# Fitting a minibinder to a NIPSNAP domain

The surface covered by the binder was a stretch of β-sheet bordered by helices, on a NIPSNAP domain-containing protein from Chloroflexota. It mixed aromatic and aliphatic side chains with charged groups and exposed backbone. All structures and outcomes here were predicted by computation, and none was tested experimentally.

Target sequence: MAIVERRIFYGKVGKRHLLIAQMRELDGLFQQFRIPFKTRLMSDFNSGSTDRIIFETEYDNPGDLEAAEAGGFSNPEAEQTFSQWSAKLNDLILYAEVNHWQNQD

Starting design, 72 residues: GKEELEREIRRALRRLNRRVERKYLGEGGNDLYLWFIATTPVAALYVIAEYVFEKTDDEDVYKILLAIIESL

The binder laid its second helix across this surface, with its first helix and the connecting loop beside the target strand bearing Val98. Each candidate was made from the best design so far and compared with it. Edits always refer to binder residues.

## Helix 2 and the loop before it

The predicted consequence of R18F, N30M and V47R was weakened binding. No reliable pose emerged. The binder's Arg18 had made no lasting contact, but its Asn30 had hydrogen-bonded to target Asn90, and its Val47 had rested against target Ile3, Asn61 and Pro62. Losing a polar partner or forcing a long, charged side chain into the valine's place could each have hurt.

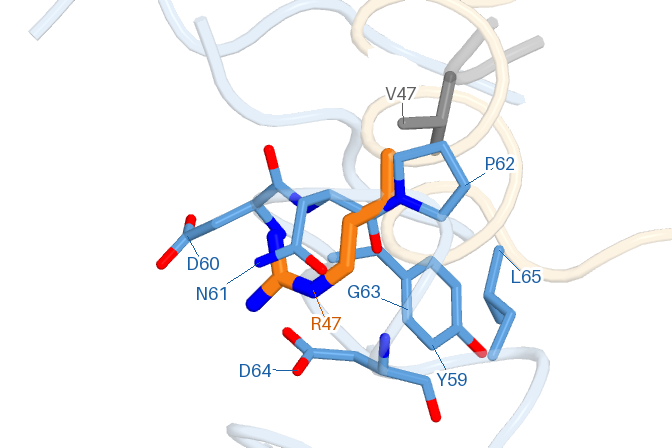
V47R, laid onto the earlier design's pose near target Asn61, Pro62 and Leu65, with the old side chain gray, the new one orange and target residues blue. The close-ups each come from a single predicted structure, whose polar contacts are dashed; the text goes by what most predictions agree on, which may be fewer bonds.

Variant T39V, A43L behaved in the model as a compromised binder. Its position on the target was uncertain. Valine lacked the hydroxyl with which binder Thr39 had bonded to target Arg7, and leucine may have been too large where binder Ala43 had met target Tyr59.

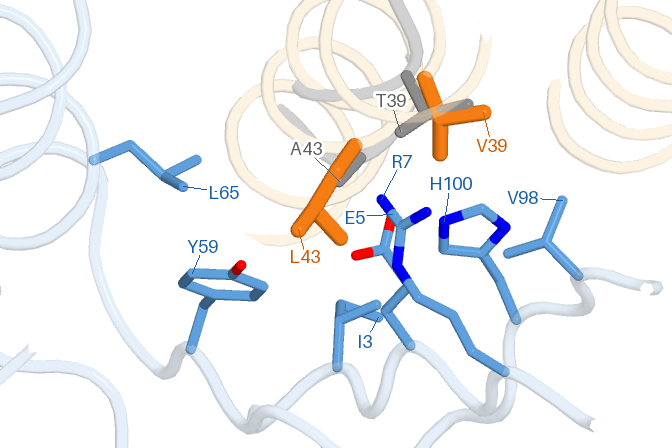
A43L and T39V near target Glu5, Arg7, Tyr59 and Val98.

Following N30R and I37K, predicted binding was enhanced. In the binder's loop, Arg30 kept the hydrogen bond to target Asn90 and also reached the backbone of Asn90, Ile93 and Leu94, as suited a long side chain rich in donors. In helix 2, Lys37 lay against target Phe73, as isoleucine had, and added a salt bridge to target Glu79. Binder Tyr33 also gained a hydrogen bond to that glutamate. Both edits were kept, although their shares of the gain were unknown.

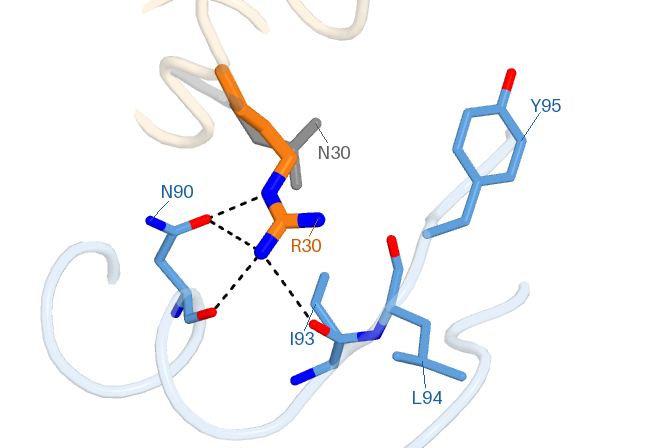
N30R beside target Asn90, Ile93 and Leu94.

The binder bearing F36M, A43P and Y46F was predicted to stick less well than the best design so far. It could not be placed with confidence. Its Phe36 had nestled among target Arg7, Phe9, Trp85 and Leu89, its Ala43 against Tyr59 and Leu65, and its Tyr46 against Ile3 and His100. Proline may have distorted helix 2, but the loss of a ring at 36 or a hydroxyl at 46 could also have mattered.

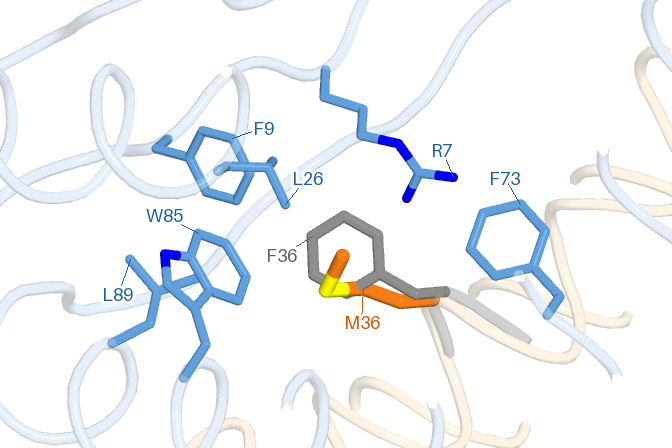
F36M among target Arg7, Phe9, Trp85 and Leu89.

## Helix 1 and the far half of helix 2

The bottom line on E21I was poorer predicted binding. No dependable pose was found. Binder Glu21, in helix 1, had touched target Glu97 and hydrogen-bonded to the backbone of Val98. Isoleucine could form no such bond, suggesting that this stretch of strand preferred a polar neighbour.

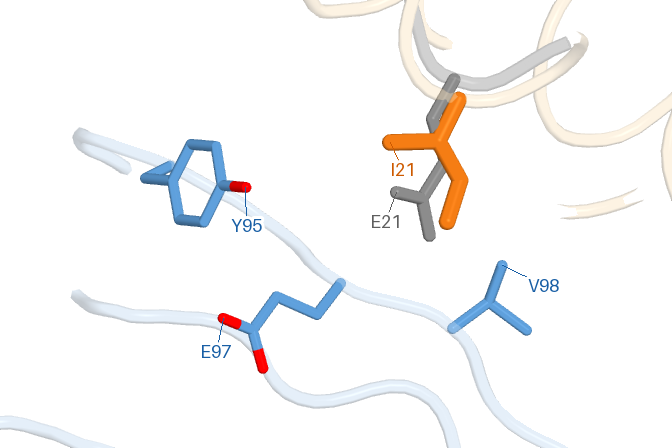
E21I beside target Tyr95, Glu97 and Val98.

The predicted consequence of A44F was greatly weakened binding. Binder Ala44 had sat against target Leu65, and with phenylalanine the model found no convincing arrangement. Perhaps the ring lacked room in this particular design.

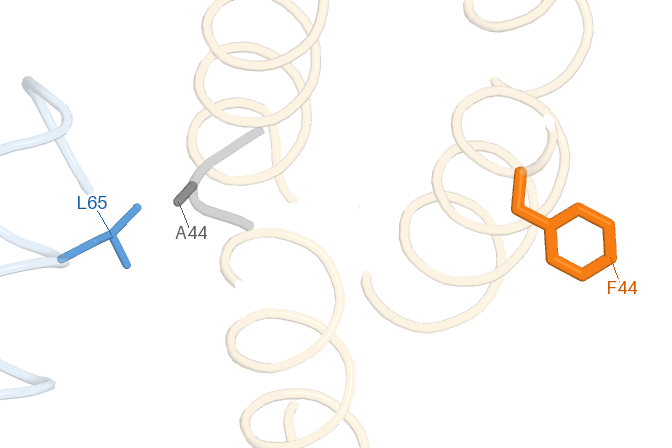
A44F, laid onto the earlier design's pose beside target Leu65.

Variant E54R behaved computationally as an improved binder. Late in helix 2, Glu54 had hydrogen-bonded to the backbone of target Met1, which arginine only brushed. Elsewhere, binder Arg30 gained contact with target Ile93 and binder Glu50 with Met1, while binder Glu21 lost its packing against Glu97. These shifts did not clearly explain the gain, but the edit was carried forward.

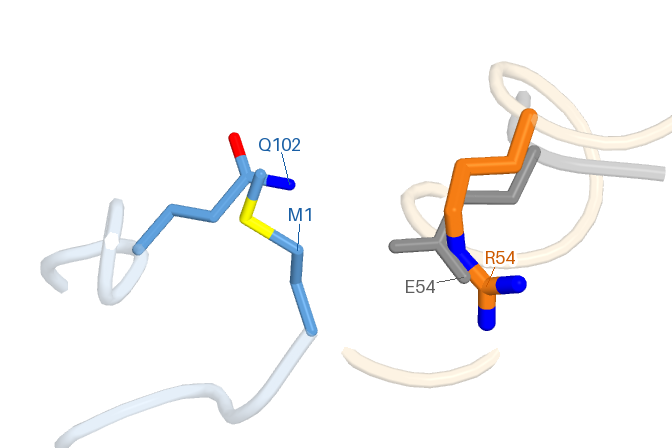
E54R near target Met1 and Gln102.

Following A44F on this newer background, predicted binding was reduced. The ring packed against target Leu65, which alanine had only grazed. However, binder Glu21 lost its bond to the target's Val98 backbone and sat close to the like-charged Glu97, and binder Arg30 lost its hold on target Ile93. Accommodating the ring seemed to cost contacts elsewhere.

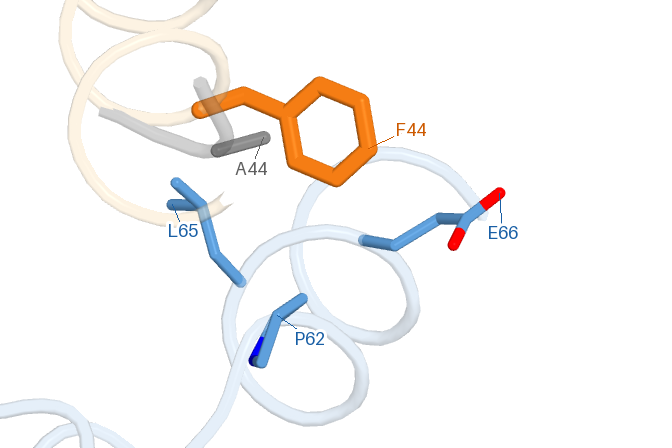
A44F beside target Pro62, Leu65 and Glu66.

## The flanks and the binder's outer positions

The binder bearing E21I, Y33M and E50P was expected to stick far worse than the best design so far. Its pose was unresolved. Isoleucine again removed the group that bonded to the target's Val98 backbone. Methionine replaced a ring that had spanned target Phe73, Glu79, Phe82 and Ser83, and proline entered helix 2 where Glu50 had met target Met1, Ile3 and Gln102. Any of these could have contributed.

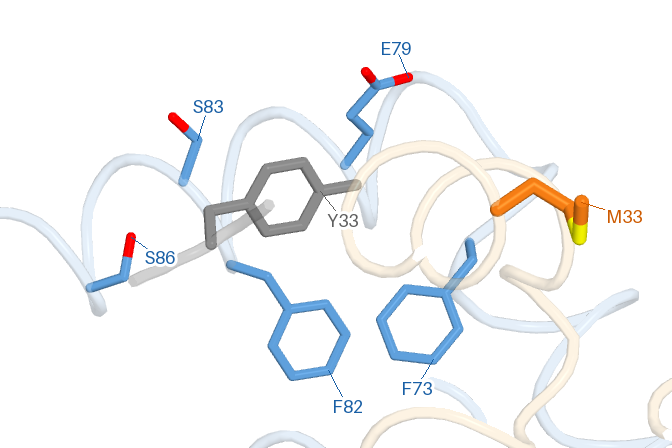
Y33M, laid onto the earlier design's pose near target Phe73, Glu79, Phe82 and Ser83.

The bottom line on L25F, L32W and T39L was much poorer predicted binding. Here too, no trustworthy pose appeared. Binder Leu25 had only skimmed target Ala96, whereas binder Leu32 had fitted against Leu89, Asn90 and Ile93. All three replacements added bulk, so crowding was plausible, and T39L also removed the hydrogen bond to target Arg7.

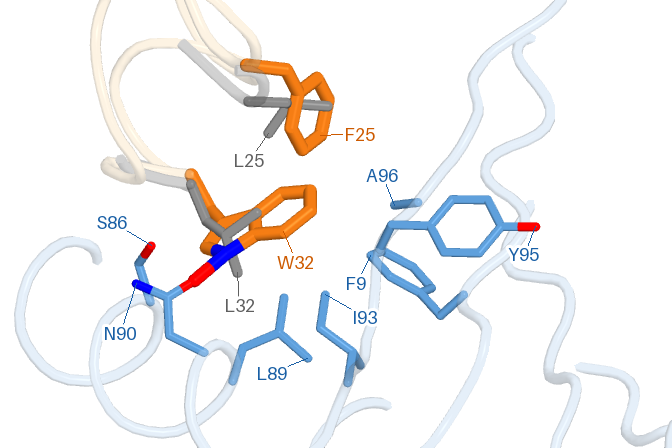
L32W and L25F near target Leu89, Asn90, Ile93 and Ala96.

The predicted consequence of K2R and L34Q was strengthened binding. Neither position, in helices 1 and 2 respectively, touched the target consistently before or after. The salt bridge from binder Lys37 to target Glu79 even disappeared, as did the contact of binder Thr40 with Phe73. The contacts thus left the gain unexplained, and both edits were retained.

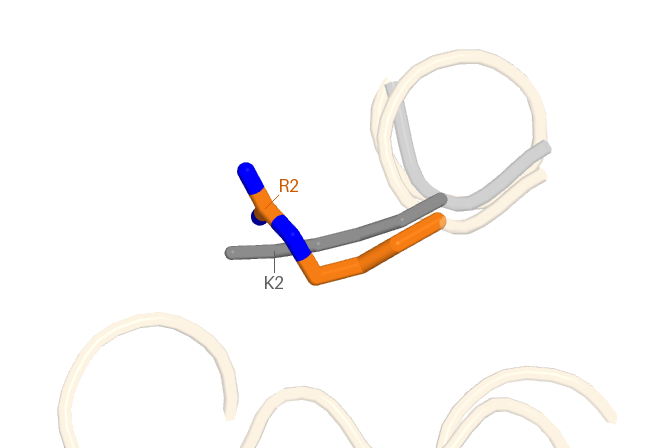
K2R, with no target residue close enough to be drawn.

## The Val98 strand and the patch around Leu65

Variant N17L, E21Q, A44F behaved in the model as an improved binder. In helix 1, Leu17 traded asparagine's bond to the target's Val98 backbone for packing against Val98, Asn99 and His100. Gln21, neutral but still polar, hydrogen-bonded to target Tyr95 and the backbone of Ala96, where glutamate had merely lain against Glu97. Binder Phe44 now reached beyond target Leu65 to Phe37, Tyr59, Pro62 and Asp64, and binder Thr40 gained bonds to target Glu5 and Arg7.

All three edits were kept. Since A44F alone had twice lowered predicted binding, its effect apparently depended on context. The helix 1 edits may have let the binder settle with room for the ring, though no candidate isolated that effect.

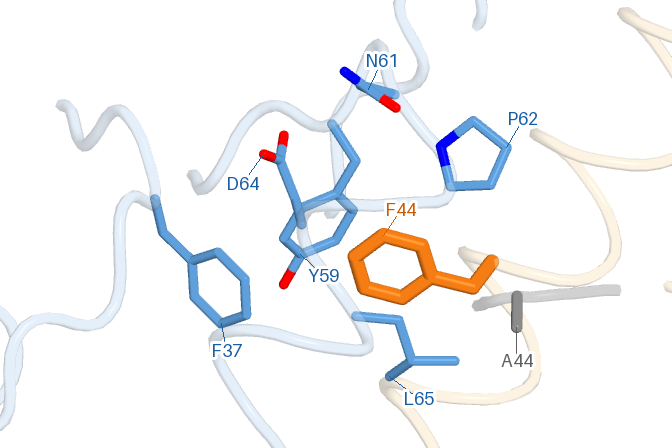
A44F among target Phe37, Tyr59, Pro62 and Leu65.

Following V20A, P41F and I68E, predicted binding was enhanced. These positions, one in each helix, had no persistent target contact before or after. Elsewhere, the backbone of binder Phe36 gained a hydrogen bond to target Arg7 and that of Thr40 one to Glu5, while binder Tyr51 reached target Pro62. Binder Leu17 left target Asn99, and Thr40 left Tyr59. Replacing the proline may have reshaped helix 2, but the credit belonged to the set, which was carried forward.

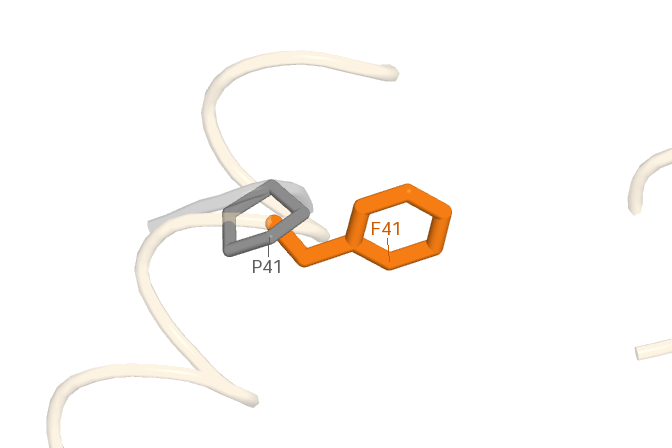
P41F, with no target residue near enough to be shown.

## The aromatic cluster and its neighbours

The binder bearing L32F, Y33F and W35Y was predicted to stick less well than the best design so far. Its Phe32 kept leucine's contacts and added target Ser86. Its Phe33 kept tyrosine's packing and bonded to Ser86 through its backbone, but lost the hydrogen bond to target Glu79. Its Trp35 had covered target Arg7, Phe9, Ala96, Glu97 and Val98, whereas tyrosine met only Val98, by packing and a bond to the backbone. The lost hydroxyl and reduced coverage probably outweighed the additions.

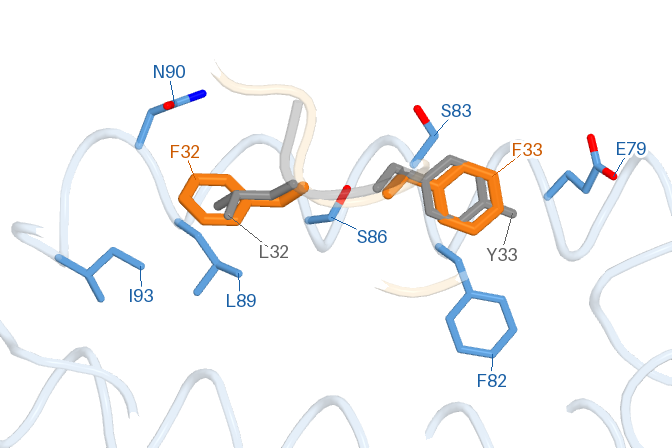
Y33F and L32F near target Glu79, Phe82, Ser86 and Leu89.

The bottom line on F36W was essentially unaffected predicted binding. Tryptophan kept the backbone bond to target Arg7 and the packing on Arg7, Phe9 and Trp85, while exchanging Leu89 for Leu26 and Phe55. The pocket seemed to accept either ring, and phenylalanine stayed.

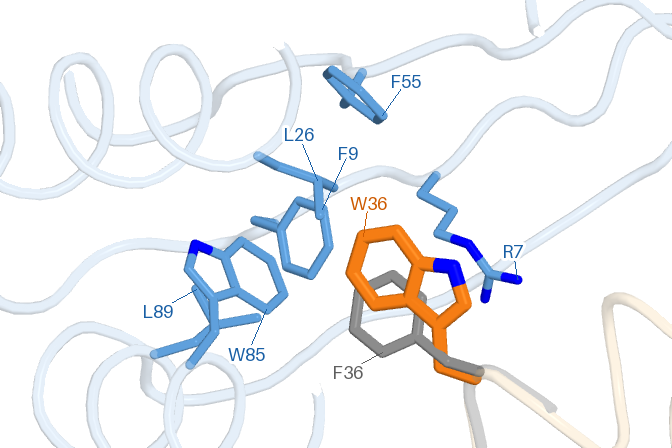
F36W among target Phe9, Leu26, Phe55 and Trp85.

The predicted consequence of R30N and T40E was weakened binding. Binder Asn30 scarcely reached target Asn90 and lost arginine's bonds to the Ile93 and Leu94 backbone. Binder Glu40 touched target Phe37 and Phe73, but gave up threonine's bonds to Glu5 and Arg7 and brought its negative charge close to Glu5. Both the lost bonds and the repulsion probably counted against it.

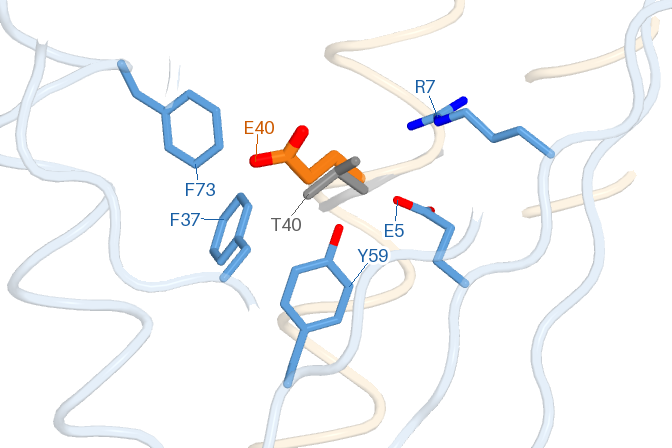
T40E near target Glu5, Arg7, Phe37 and Phe73.

Variant L32I, R54E behaved computationally as a binder equivalent to the best design so far. Binder Ile32 kept target Asn90 and gained Ser86, but lost Leu89 and Ile93, and binder Gln21 lost its bond to Tyr95. Position 54 only grazed target Met1 with either charge, so arginine there seemed dispensable in this setting, unless the edits offset each other. Neither was kept.

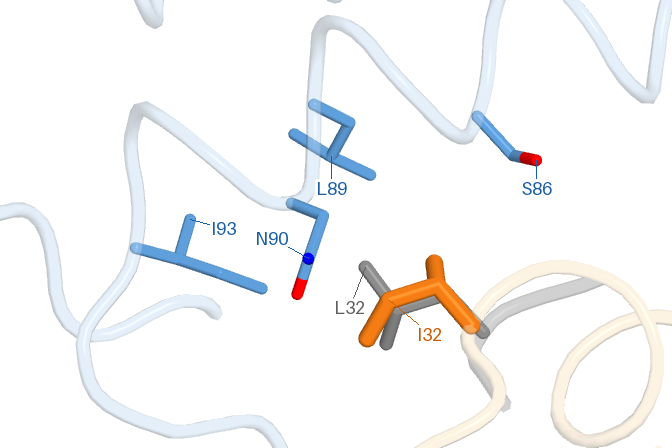
L32I beside target Ser86, Leu89, Asn90 and Ile93.

## The interface as a whole

The best design overall was the one completed by V20A, P41F and I68E. It also carried K2R, N17L, E21Q, N30R, L34Q, I37K, A44F and E54R. Its interface was modelled with confidence, and it was predicted to bind far better than the start.

Final design: GREELEREIRRALRRLLRRAQRKYLGEGGRDLYQWFKATTFVAFLYVIAEYVFRKTDDEDVYKILLAEIESL

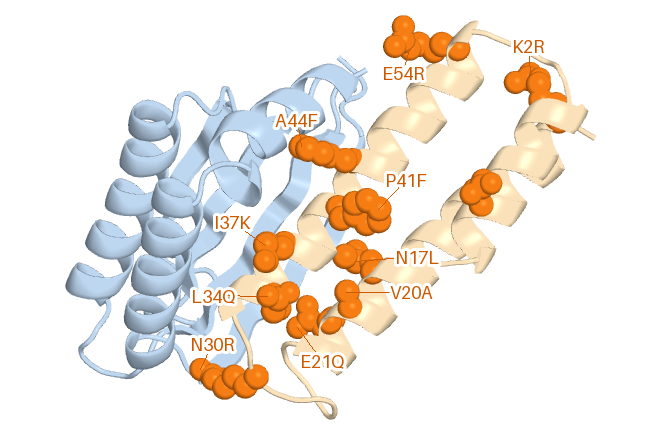
The final complex, with the target pale blue, the binder pale orange and side chains that differ from the start as orange spheres.

The predictions favored an interface carried by helix 2, with Trp35 spread over the target's sheet, phenylalanine or tryptophan at 36 beside target Phe9 and Trp85, and Tyr33 against target Phe82 and Glu79. Small hydroxyl side chains at 39 and 40 suited target Arg7 and Glu5. Leucine or isoleucine served at 32, and Ala43, Tyr46 and Val47 covered the region around target Ile3, Tyr59 and His100. At the margins, the favored design had Leu17 against target Val98, a polar Gln21 by the same strand, Arg30 reaching target backbone, and Lys37 able to pair with target Glu79. Phenylalanine at 44 was favored only alongside Leu17 and Gln21.

The predictions argued most directly against isoleucine at 21 and against adding Phe44 alone. On the weaker evidence of combined edits, they also disfavored new prolines in helix 2, hydrophobic replacements for Thr39, bulk at 32, 43 or 47, and a negative charge at 40 beside the target's Glu5.